How does a protein get a grip on a surface that offers mostly alanine, glycine and proline, with a little leucine and a scattering of charged and polar groups? Such a site has few large nonpolar side chains to bury, and covering its charges means pulling them away from water. That is the problem a nanobody faces on our target, chlorophyllide reductase from Devosia. Every structure here is computed, and every change in binding is a prediction rather than a measurement.

Here is the target sequence: MRIGTALALSALMVLPVHAAPTTSTGRISVTQVMEMVDLARTDAKARNTIIAYLAGIGETAGMMVSEAVARGARPVNCTKSFNLSEDVAVAALKAGAPDGANWNETPATPLILADLFARAGCN

And here is the starting nanobody: EVQLVESGGGQVETGGSLRLSCQASGSTSSIFVMAWFRQRPGKEREFVATIILLGGYITYGSSVKGRFTISRDNAKSTVYLQMNSLKPEDTAVYYCYAFSASGVSWGQGTQVTVSS

Modelled complex:
């Protein structure tokens, strides 16, 4: 019977943050981001991963706003530059998804992005 | 700031339906999440449903998934909770929640009572 083996593998895996917690629609979940931020405190690979994720969001948002302005394609006006860090992202996720039991199904990126736009004074 | 006013609560029989409304006022253009929570008698406040206004992403608490539907009217800064197939366990005070540039706001709550 292989049931005991599966349990031992789960205990051994330490592990696989990436295995579980995308949303059912395939989006990066609040759980994935929160666990990666926690792991990043002690794990350089996790730190590089979360830095790349957050930089990607911030740089893309900034480039899209700049391109829209350059083309005269409003509706986005921002009065401040985008400033995104782990602490800003974690605060946005906790406030936007205050029930941790639902984090596996809550997409992280739109919460982080919406908070970023608000902090930048975008209309 | 943001102020939230819930309405639509009341008493209904098991299996019935109710529709809650939450109207936001104040700095509503800066709201990016609206949600419903509830507090059942003797329990802690628990998550019911959320809508992330950027992109329209919706999530539900496991106890209400399939029975409740959250929706919005962006023109009126209003969020709705359609509650179908109600059970006595759904008896609670239902609270509207908003997360905006000015922080977190809660409504005062509306009572829903489901009789057997």

Residues are numbered sequentially along each chain, not by an antibody scheme. At the outset, Phe32 in the binder's CDR1 lies against target Ala114, Asp115 and Ala118. In CDR2, Ile52, Leu54, Tyr57 and Thr59 cover a target patch running from Glu105 to Ala114, with Tyr57 also reaching target Arg27. In CDR3, Tyr97 and Phe99 sit around target Ala95, while framework residues Phe37 and Phe47 meet target Pro98, Asp99 and Asn102. All replacements are in the binder, and each mutant is built from and compared with the current lead, the best design up to that point.

We begin with Phe32Leu and Phe99Arg, which together are predicted to strengthen binding. Leu32 stays against target Ala114 and Ala118 but lets go of Asp115. Arg99 gives up the old ring's contacts with target Ala92 and Gly96, keeps Ala95, and forms a salt bridge to Asp115. That carboxylate plausibly prefers a positive partner to a neighbouring phenyl ring, though the two effects are not separated. This mutant becomes the current lead.

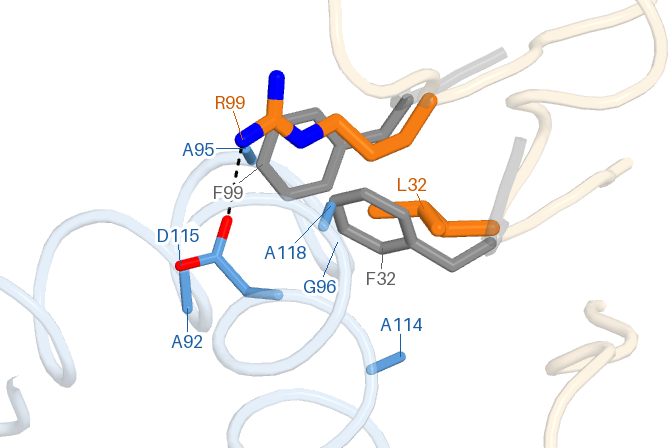
Phe32Leu and Phe99Arg beside target Ala95, Ala114, Asp115 and Ala118, with old side chains in gray, new ones in orange and target residues in blue. Only one of the repeated predictions is pictured each time, with dashes for its possible hydrogen bonds; the text follows the consensus of the predictions, so the two can differ.

Leu32Phe with Ile52Val ranks far lower, and the complex cannot be modelled reliably. In the current lead, Leu32 touches target Ala114 and Ala118, and Ile52 rests on target Pro107, Pro110 and Leu111. Valine, one carbon shorter, may underfill that nonpolar patch, but the restored phenylalanine could share the blame.

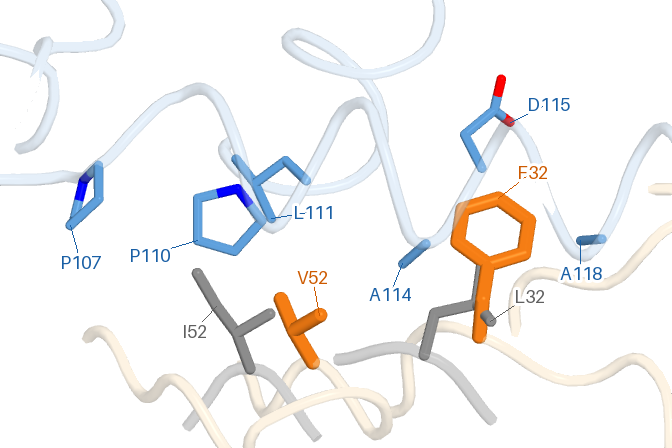
Ile52Val and Leu32Phe near target Pro107, Pro110, Leu111, Ala114 and Asp115.

Pairing Tyr57Ile with Arg99Ser is predicted to weaken binding severely. This removes the tyrosine that hydrogen-bonds to target Arg27 and covers Pro107 and Pro110, along with the charge that pairs with target Asp115. Either loss could matter, and there is no trustworthy structure to show what the new residues do.

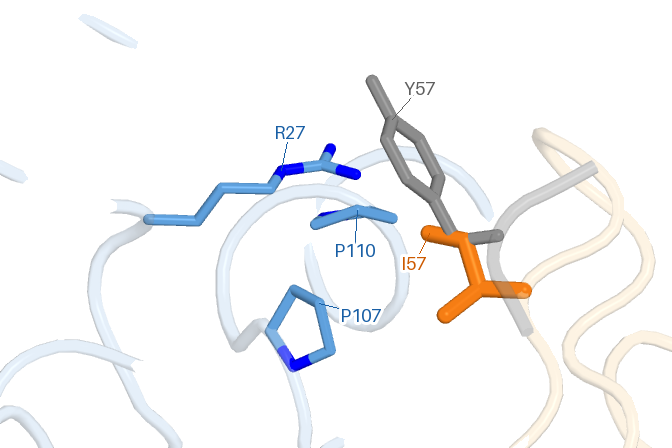
Tyr57Ile with target Arg27, Pro107 and Pro110.

What about Tyr57Leu alone? It is predicted to be very damaging, and the binder's placement becomes uncertain. Leucine is large and nonpolar, yet it does not stand in for tyrosine against target Arg27, Pro107 and Pro110. The missing ingredient might be the flat ring, the hydroxyl, or both.

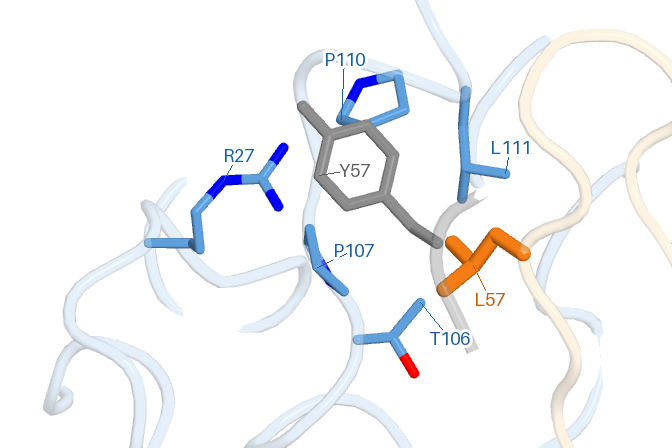
Tyr57Leu among target Arg27, Thr106, Pro107, Pro110 and Leu111.

The mutant carrying Tyr57Gly and Thr59Val also ranks far lower, with no dependable model of the complex. Glycine leaves no side chain to cover the target's prolines and can loosen the loop. Valine keeps the shape of Thr59 but removes a hydroxyl beside target Glu105. We cannot divide the cost between them.

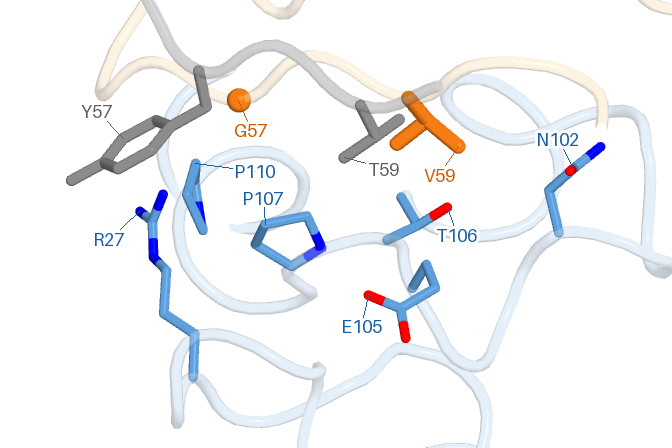
Tyr57Gly and Thr59Val near target Arg27, Asn102, Glu105, Pro107 and Pro110.

Now take Tyr57Phe with Val104Thr, a combination predicted to be advantageous. Phe57 loses the hydrogen bond to target Arg27 but still lies against that arginine, Pro107 and Pro110. Binder residue 104 only grazes target Ala95, before and after. So the tyrosine hydroxyl looks dispensable, and we can infer that the ring matters more, since aromatic faces pair well with proline and arginine. The contacts do not explain the gain itself. Both replacements pass into the current lead.

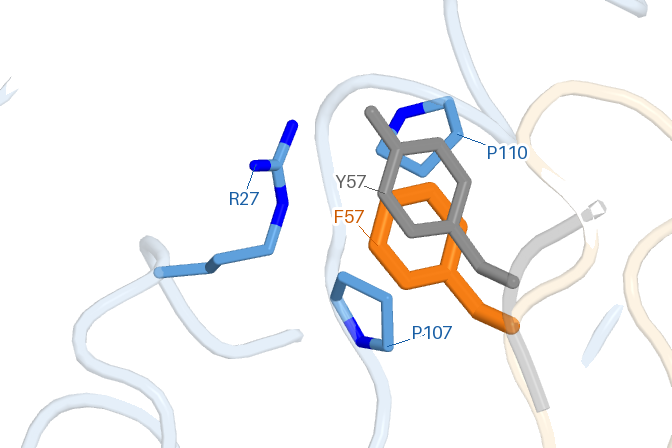
Tyr57Phe beside target Arg27, Pro107 and Pro110.

With Leu54Val and Thr59Asn, predicted binding weakens sharply. In the current lead, Leu54 reaches target Pro110, Leu113 and Ala114, while Thr59 hydrogen-bonds to target Asn102 and touches Glu105. Valine may fall short, and asparagine places its polar atoms differently, but without a reliable structure these remain guesses.

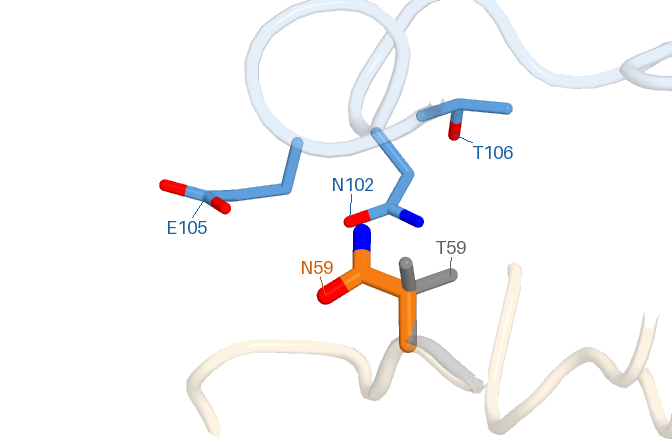
Thr59Asn, superimposed on the earlier design's pose, with target Asn102, Glu105 and Thr106.

Phe57Arg, on its own, ranks far lower and yields no convincing bound arrangement. The phenyl ring over target Pro107 and Pro110 gives way to a flexible, positively charged chain. Lost packing and repulsion from target Arg27 are both reasonable explanations.

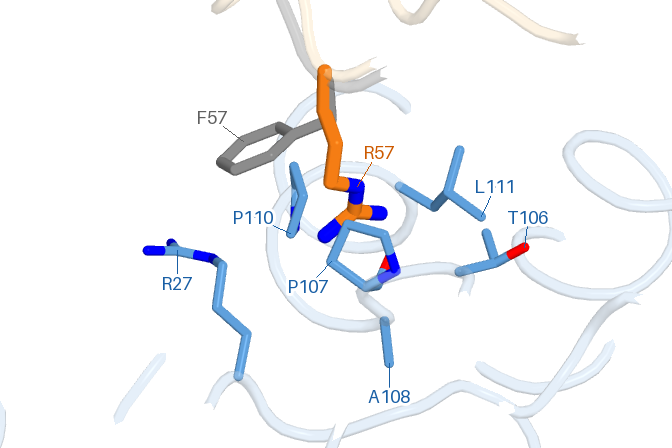
Phe57Arg, laid onto the earlier design's pose, near target Arg27, Pro107, Pro110 and Leu111.

Leu54Ile together with Phe57Ile is predicted to be highly damaging, and where the binder would sit is unclear. The original residues both touch target Pro110, with Leu54 extending to Leu113 and Ala114 and Phe57 to Arg27 and Pro107. Everything stays nonpolar, which suggests that this patch is sensitive to shape.

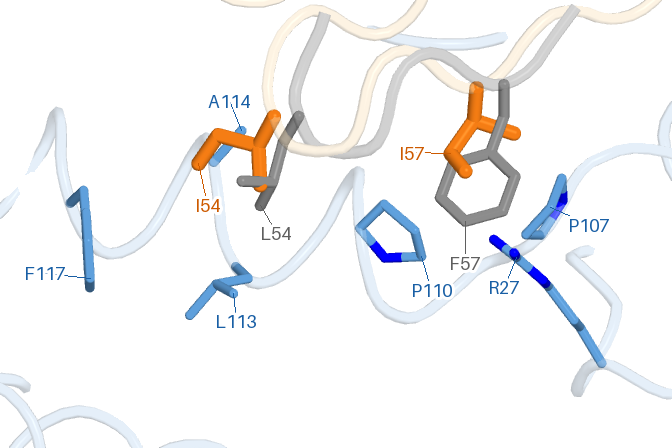
Leu54Ile and Phe57Ile with target Arg27, Pro107, Pro110, Leu113 and Ala114.

Next come Ile52Leu and Phe57Gln, and the mutant ranks far below the current lead. Leucine moves the branch point of a side chain that rests on target Pro107 and Leu111, and glutamine puts an amide where a ring covers the target's prolines. Either could spoil the fit, but the modelled complex is too uncertain to say.

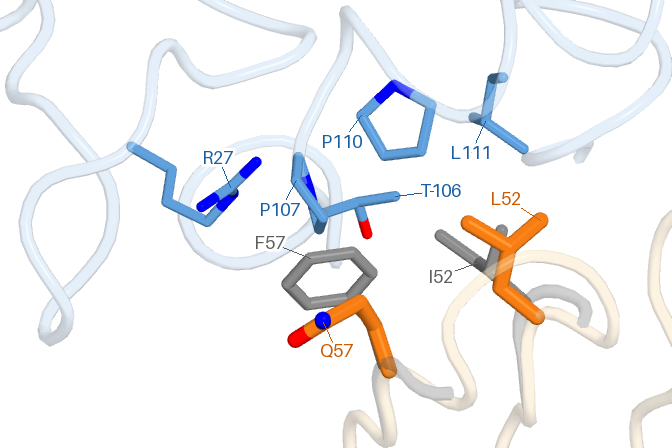
Ile52Leu and Phe57Gln, overlaid on the earlier design's pose, near target Arg27, Pro107, Pro110 and Leu111.

In CDR3, Ala101Leu is predicted to weaken binding. The alanine only brushes target Ala118, whereas leucine settles against it. The contacts do not account for the loss, and the lesson is that added contact need not improve a design. The current lead keeps its alanine.

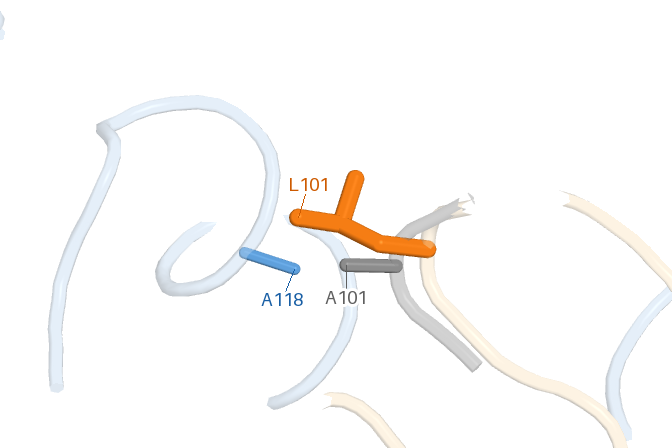
Ala101Leu next to target Ala118.

Nearby, Arg99Trp is predicted to strengthen binding. Arginine offers a salt bridge to target Asp115 and contact with Ala95. Tryptophan gives up the charge pair but spreads across target Ala92, Ala95 and Gly96 while still touching Asp115. Such small residues leave the helix surface accessible, and a broad, rigid indole probably covers it well enough to outweigh the salt bridge. Here the credit belongs to a single replacement, and it joins the current lead.

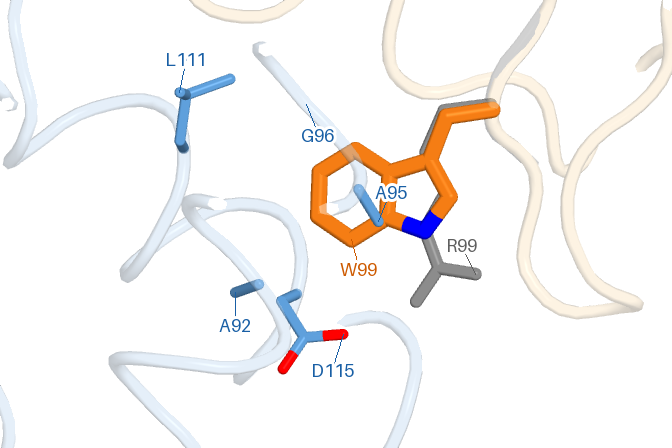
Arg99Trp among target Ala92, Ala95, Gly96, Leu111 and Asp115.

Thr59Gln with Ala101Ser is predicted to be tolerated, leaving the ranking essentially unchanged. Gln59 exchanges the hydrogen bond to target Asn102 for one to the backbone of Glu105, and also reaches Pro107. Ser101, like alanine, scarcely meets target Ala118. It looks like an even trade, and neither replacement is carried forward.

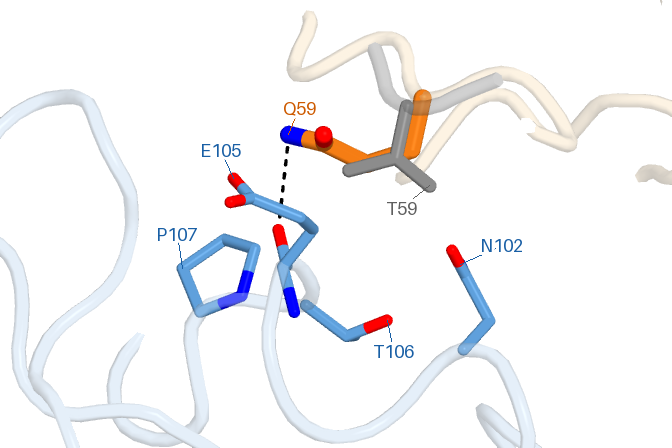
Thr59Gln with target Asn102, Glu105, Thr106 and Pro107.

Combining Ile52Asn and Trp99Gly is predicted to weaken binding greatly. Asn52 keeps target Leu111 but loses Pro107, and Gly99 retains only a glancing touch on target Ala95. The binder shifts: its Val33 and Thr104 move onto target Gly96 and Ala95, and its Leu32 trades target Ala118 for Asp115. Binder Phe47 loses a backbone hydrogen bond to target Asp99, and binder Thr59 leaves target Glu105. Stripping nonpolar bulk from these positions seems to unsettle the whole interface.

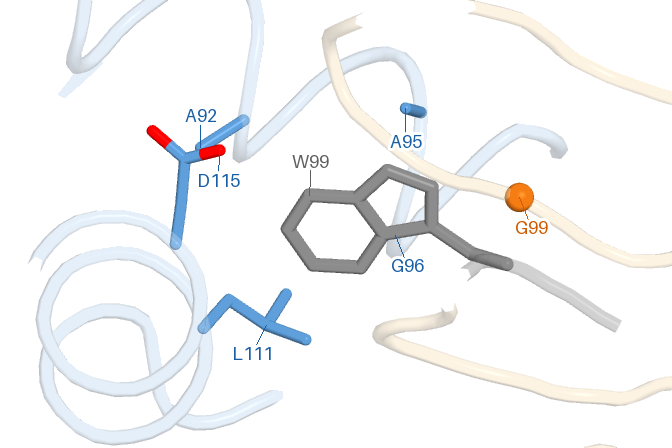
Trp99Gly beside target Ala92, Ala95, Gly96, Leu111 and Asp115.

Leu54Ile with Thr104Leu ranks far lower. Yet Ile54 touches target Pro110, Leu113 and Ala114 just as leucine does, and Leu104 makes fuller contact with target Ala95 than threonine. The contacts leave this one unexplained, although branching close to the backbone at position 54 might strain the fit.

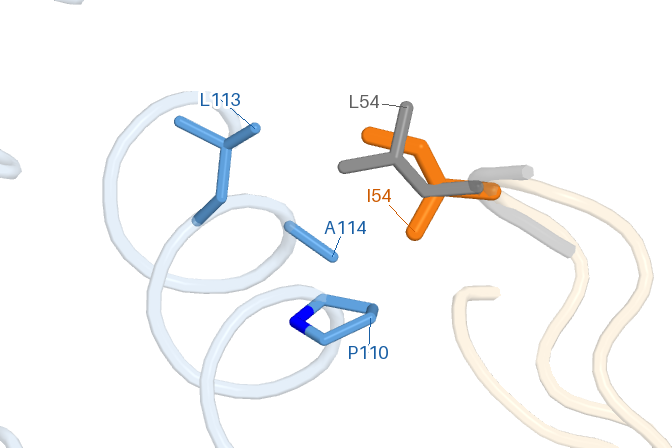
Leu54Ile against target Pro110, Leu113 and Ala114.

The pair Leu32Ile and Phe57Ile is predicted to be damaging. Ile32 holds target Ala114 but loses Ala118, and binder Thr59 slips off target Glu105. Ile57 still meets target Arg27, Pro107 and Pro110, so in this background a ring is not essential for reaching them. The drop is milder than in earlier mutants containing Ile57, perhaps because Trp99 now steadies the binder, though the accompanying replacements differ too.

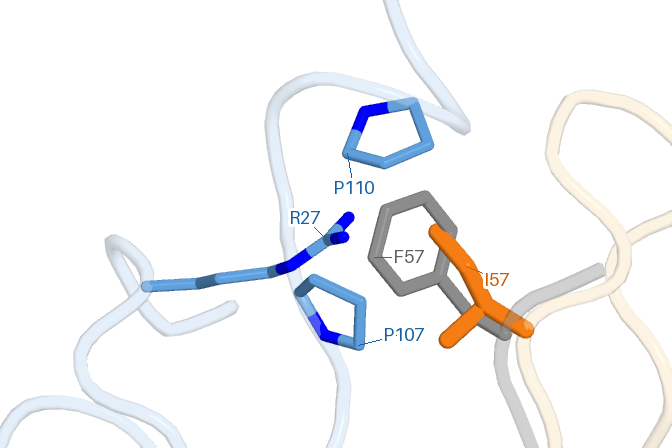
Phe57Ile with target Arg27, Pro107 and Pro110.

For Ile52Lys with Tyr97Arg, the prediction is much weaker binding, and no credible complex emerges. Lysine would bring a charge to nonpolar target Pro107 and Leu111. Arginine replaces a tyrosine that hydrogen-bonds to the backbone of target Ala95 and leans on Pro98. Burying either charge without a partner would probably be costly.

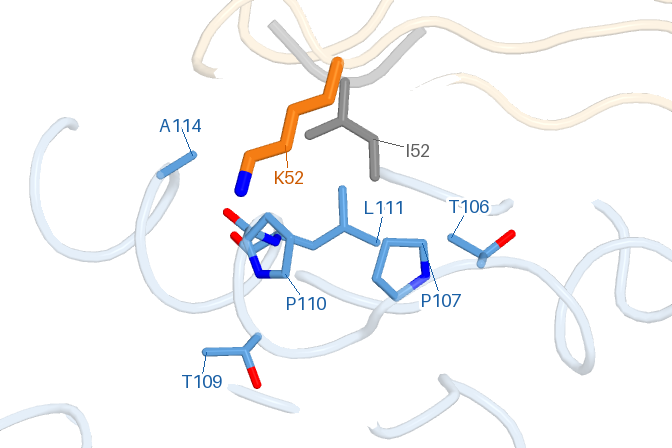
Ile52Lys, placed on the earlier design's pose, near target Pro107, Pro110, Leu111 and Ala114.

The mutant with Phe57Tyr and Trp99Tyr ranks lower. Tyr57 keeps the ring's contacts and regains the hydrogen bond to target Arg27. Tyr99 hydrogen-bonds to target Asp115 and stays on Ala95, but leaves Ala92 and Gly96. The new hydrogen bonds may not repay the lost coverage, since polar groups must first give up their bonds to water, but either replacement could contribute.

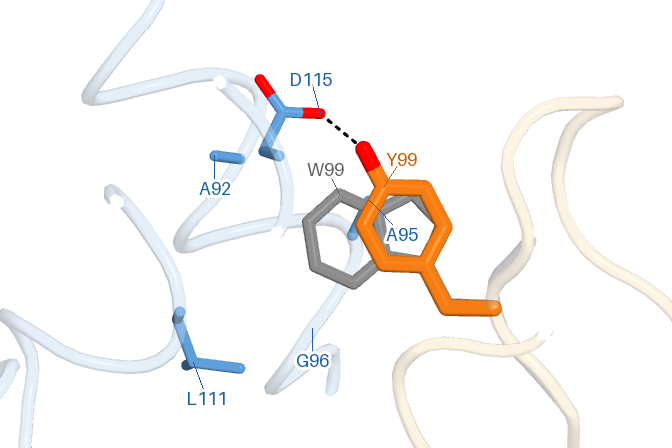
Trp99Tyr among target Ala92, Ala95, Gly96, Leu111 and Asp115.

Val33Thr alongside Trp99Tyr is predicted to be severely damaging. Where valine hardly reaches target Gly96 and Leu111, Thr33 presses on Gly96 and hydrogen-bonds to its backbone. Tyr99 bonds to target Asp115 and this time keeps Ala92, Ala95 and Gly96, so lost coverage cannot be the whole story. Elsewhere, binder Thr59 and Ala101 gain packing, but binder Leu32 moves from target Ala118 to Asp115, and target Asp99 loses its contact with binder Phe37 and its backbone hydrogen bond with binder Phe47. Possibly the new polar bonds come at the framework's expense.

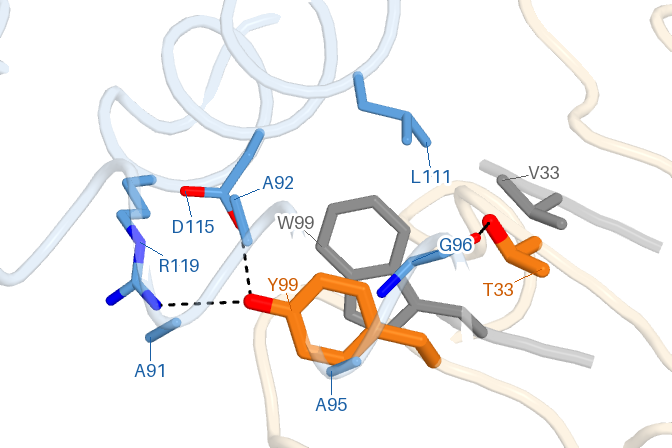
Trp99Tyr and Val33Thr near target Ala92, Ala95, Gly96, Leu111 and Asp115.

The best design overall is therefore the one that emerges from Arg99Trp. Relative to the start it carries Phe32Leu, Tyr57Phe, Phe99Trp and Val104Thr. It ranks far higher than the starting nanobody, and its interface is predicted with confidence.

Its sequence is: EVQLVESGGGQVETGGSLRLSCQASGSTSSILVMAWFRQRPGKEREFVATIILLGGFITYGSSVKGRFTISRDNAKSTVYLQMNSLKPEDTAVYYCYAWSASGTSWGQGTQVTVSS

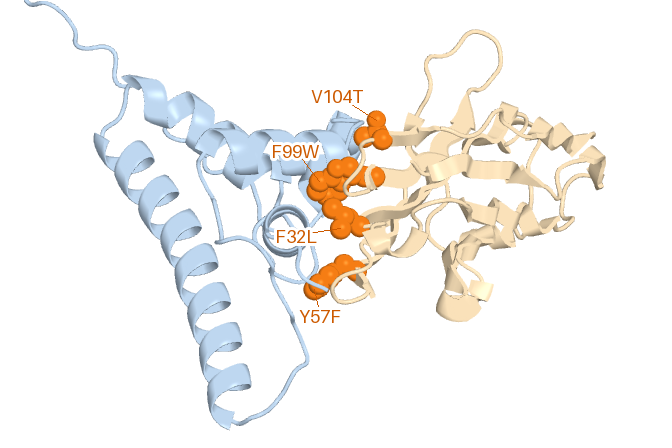
The whole final complex, with the target in pale blue, the binder in pale orange and the side chains that differ from the start as orange spheres.

So what does this target want from a binder? The predictions favor broad rings laid over its small residues and prolines. At binder position 99, that means tryptophan across target Ala92, Ala95 and Gly96, even at the price of a salt bridge. At binder position 57, it means an aromatic ring against target Arg27, Pro107 and Pro110, and phenylalanine is enough.

Around those rings, the favored design has Ile52 on target Pro107 and Leu111, Leu54 on target Pro110, Leu113 and Ala114, and Leu32 on target Ala114 and Ala118. Their exact shapes appear to matter, though the evidence comes from paired replacements. It also retains Tyr97, bonded to the target backbone, and framework Phe37 and Phe47, which are never varied. Binder position 59 accepts threonine or glutamine as a hydrogen-bonding partner, and position 101 is best left small.

The predictions argue against aliphatic or charged residues in place of the ring at 57 and, less directly, against polar residues at 52 or very small ones at 99. They also caution against treating an extra hydrogen bond or contact as a gain in itself. On this surface, they favor well-fitted nonpolar coverage.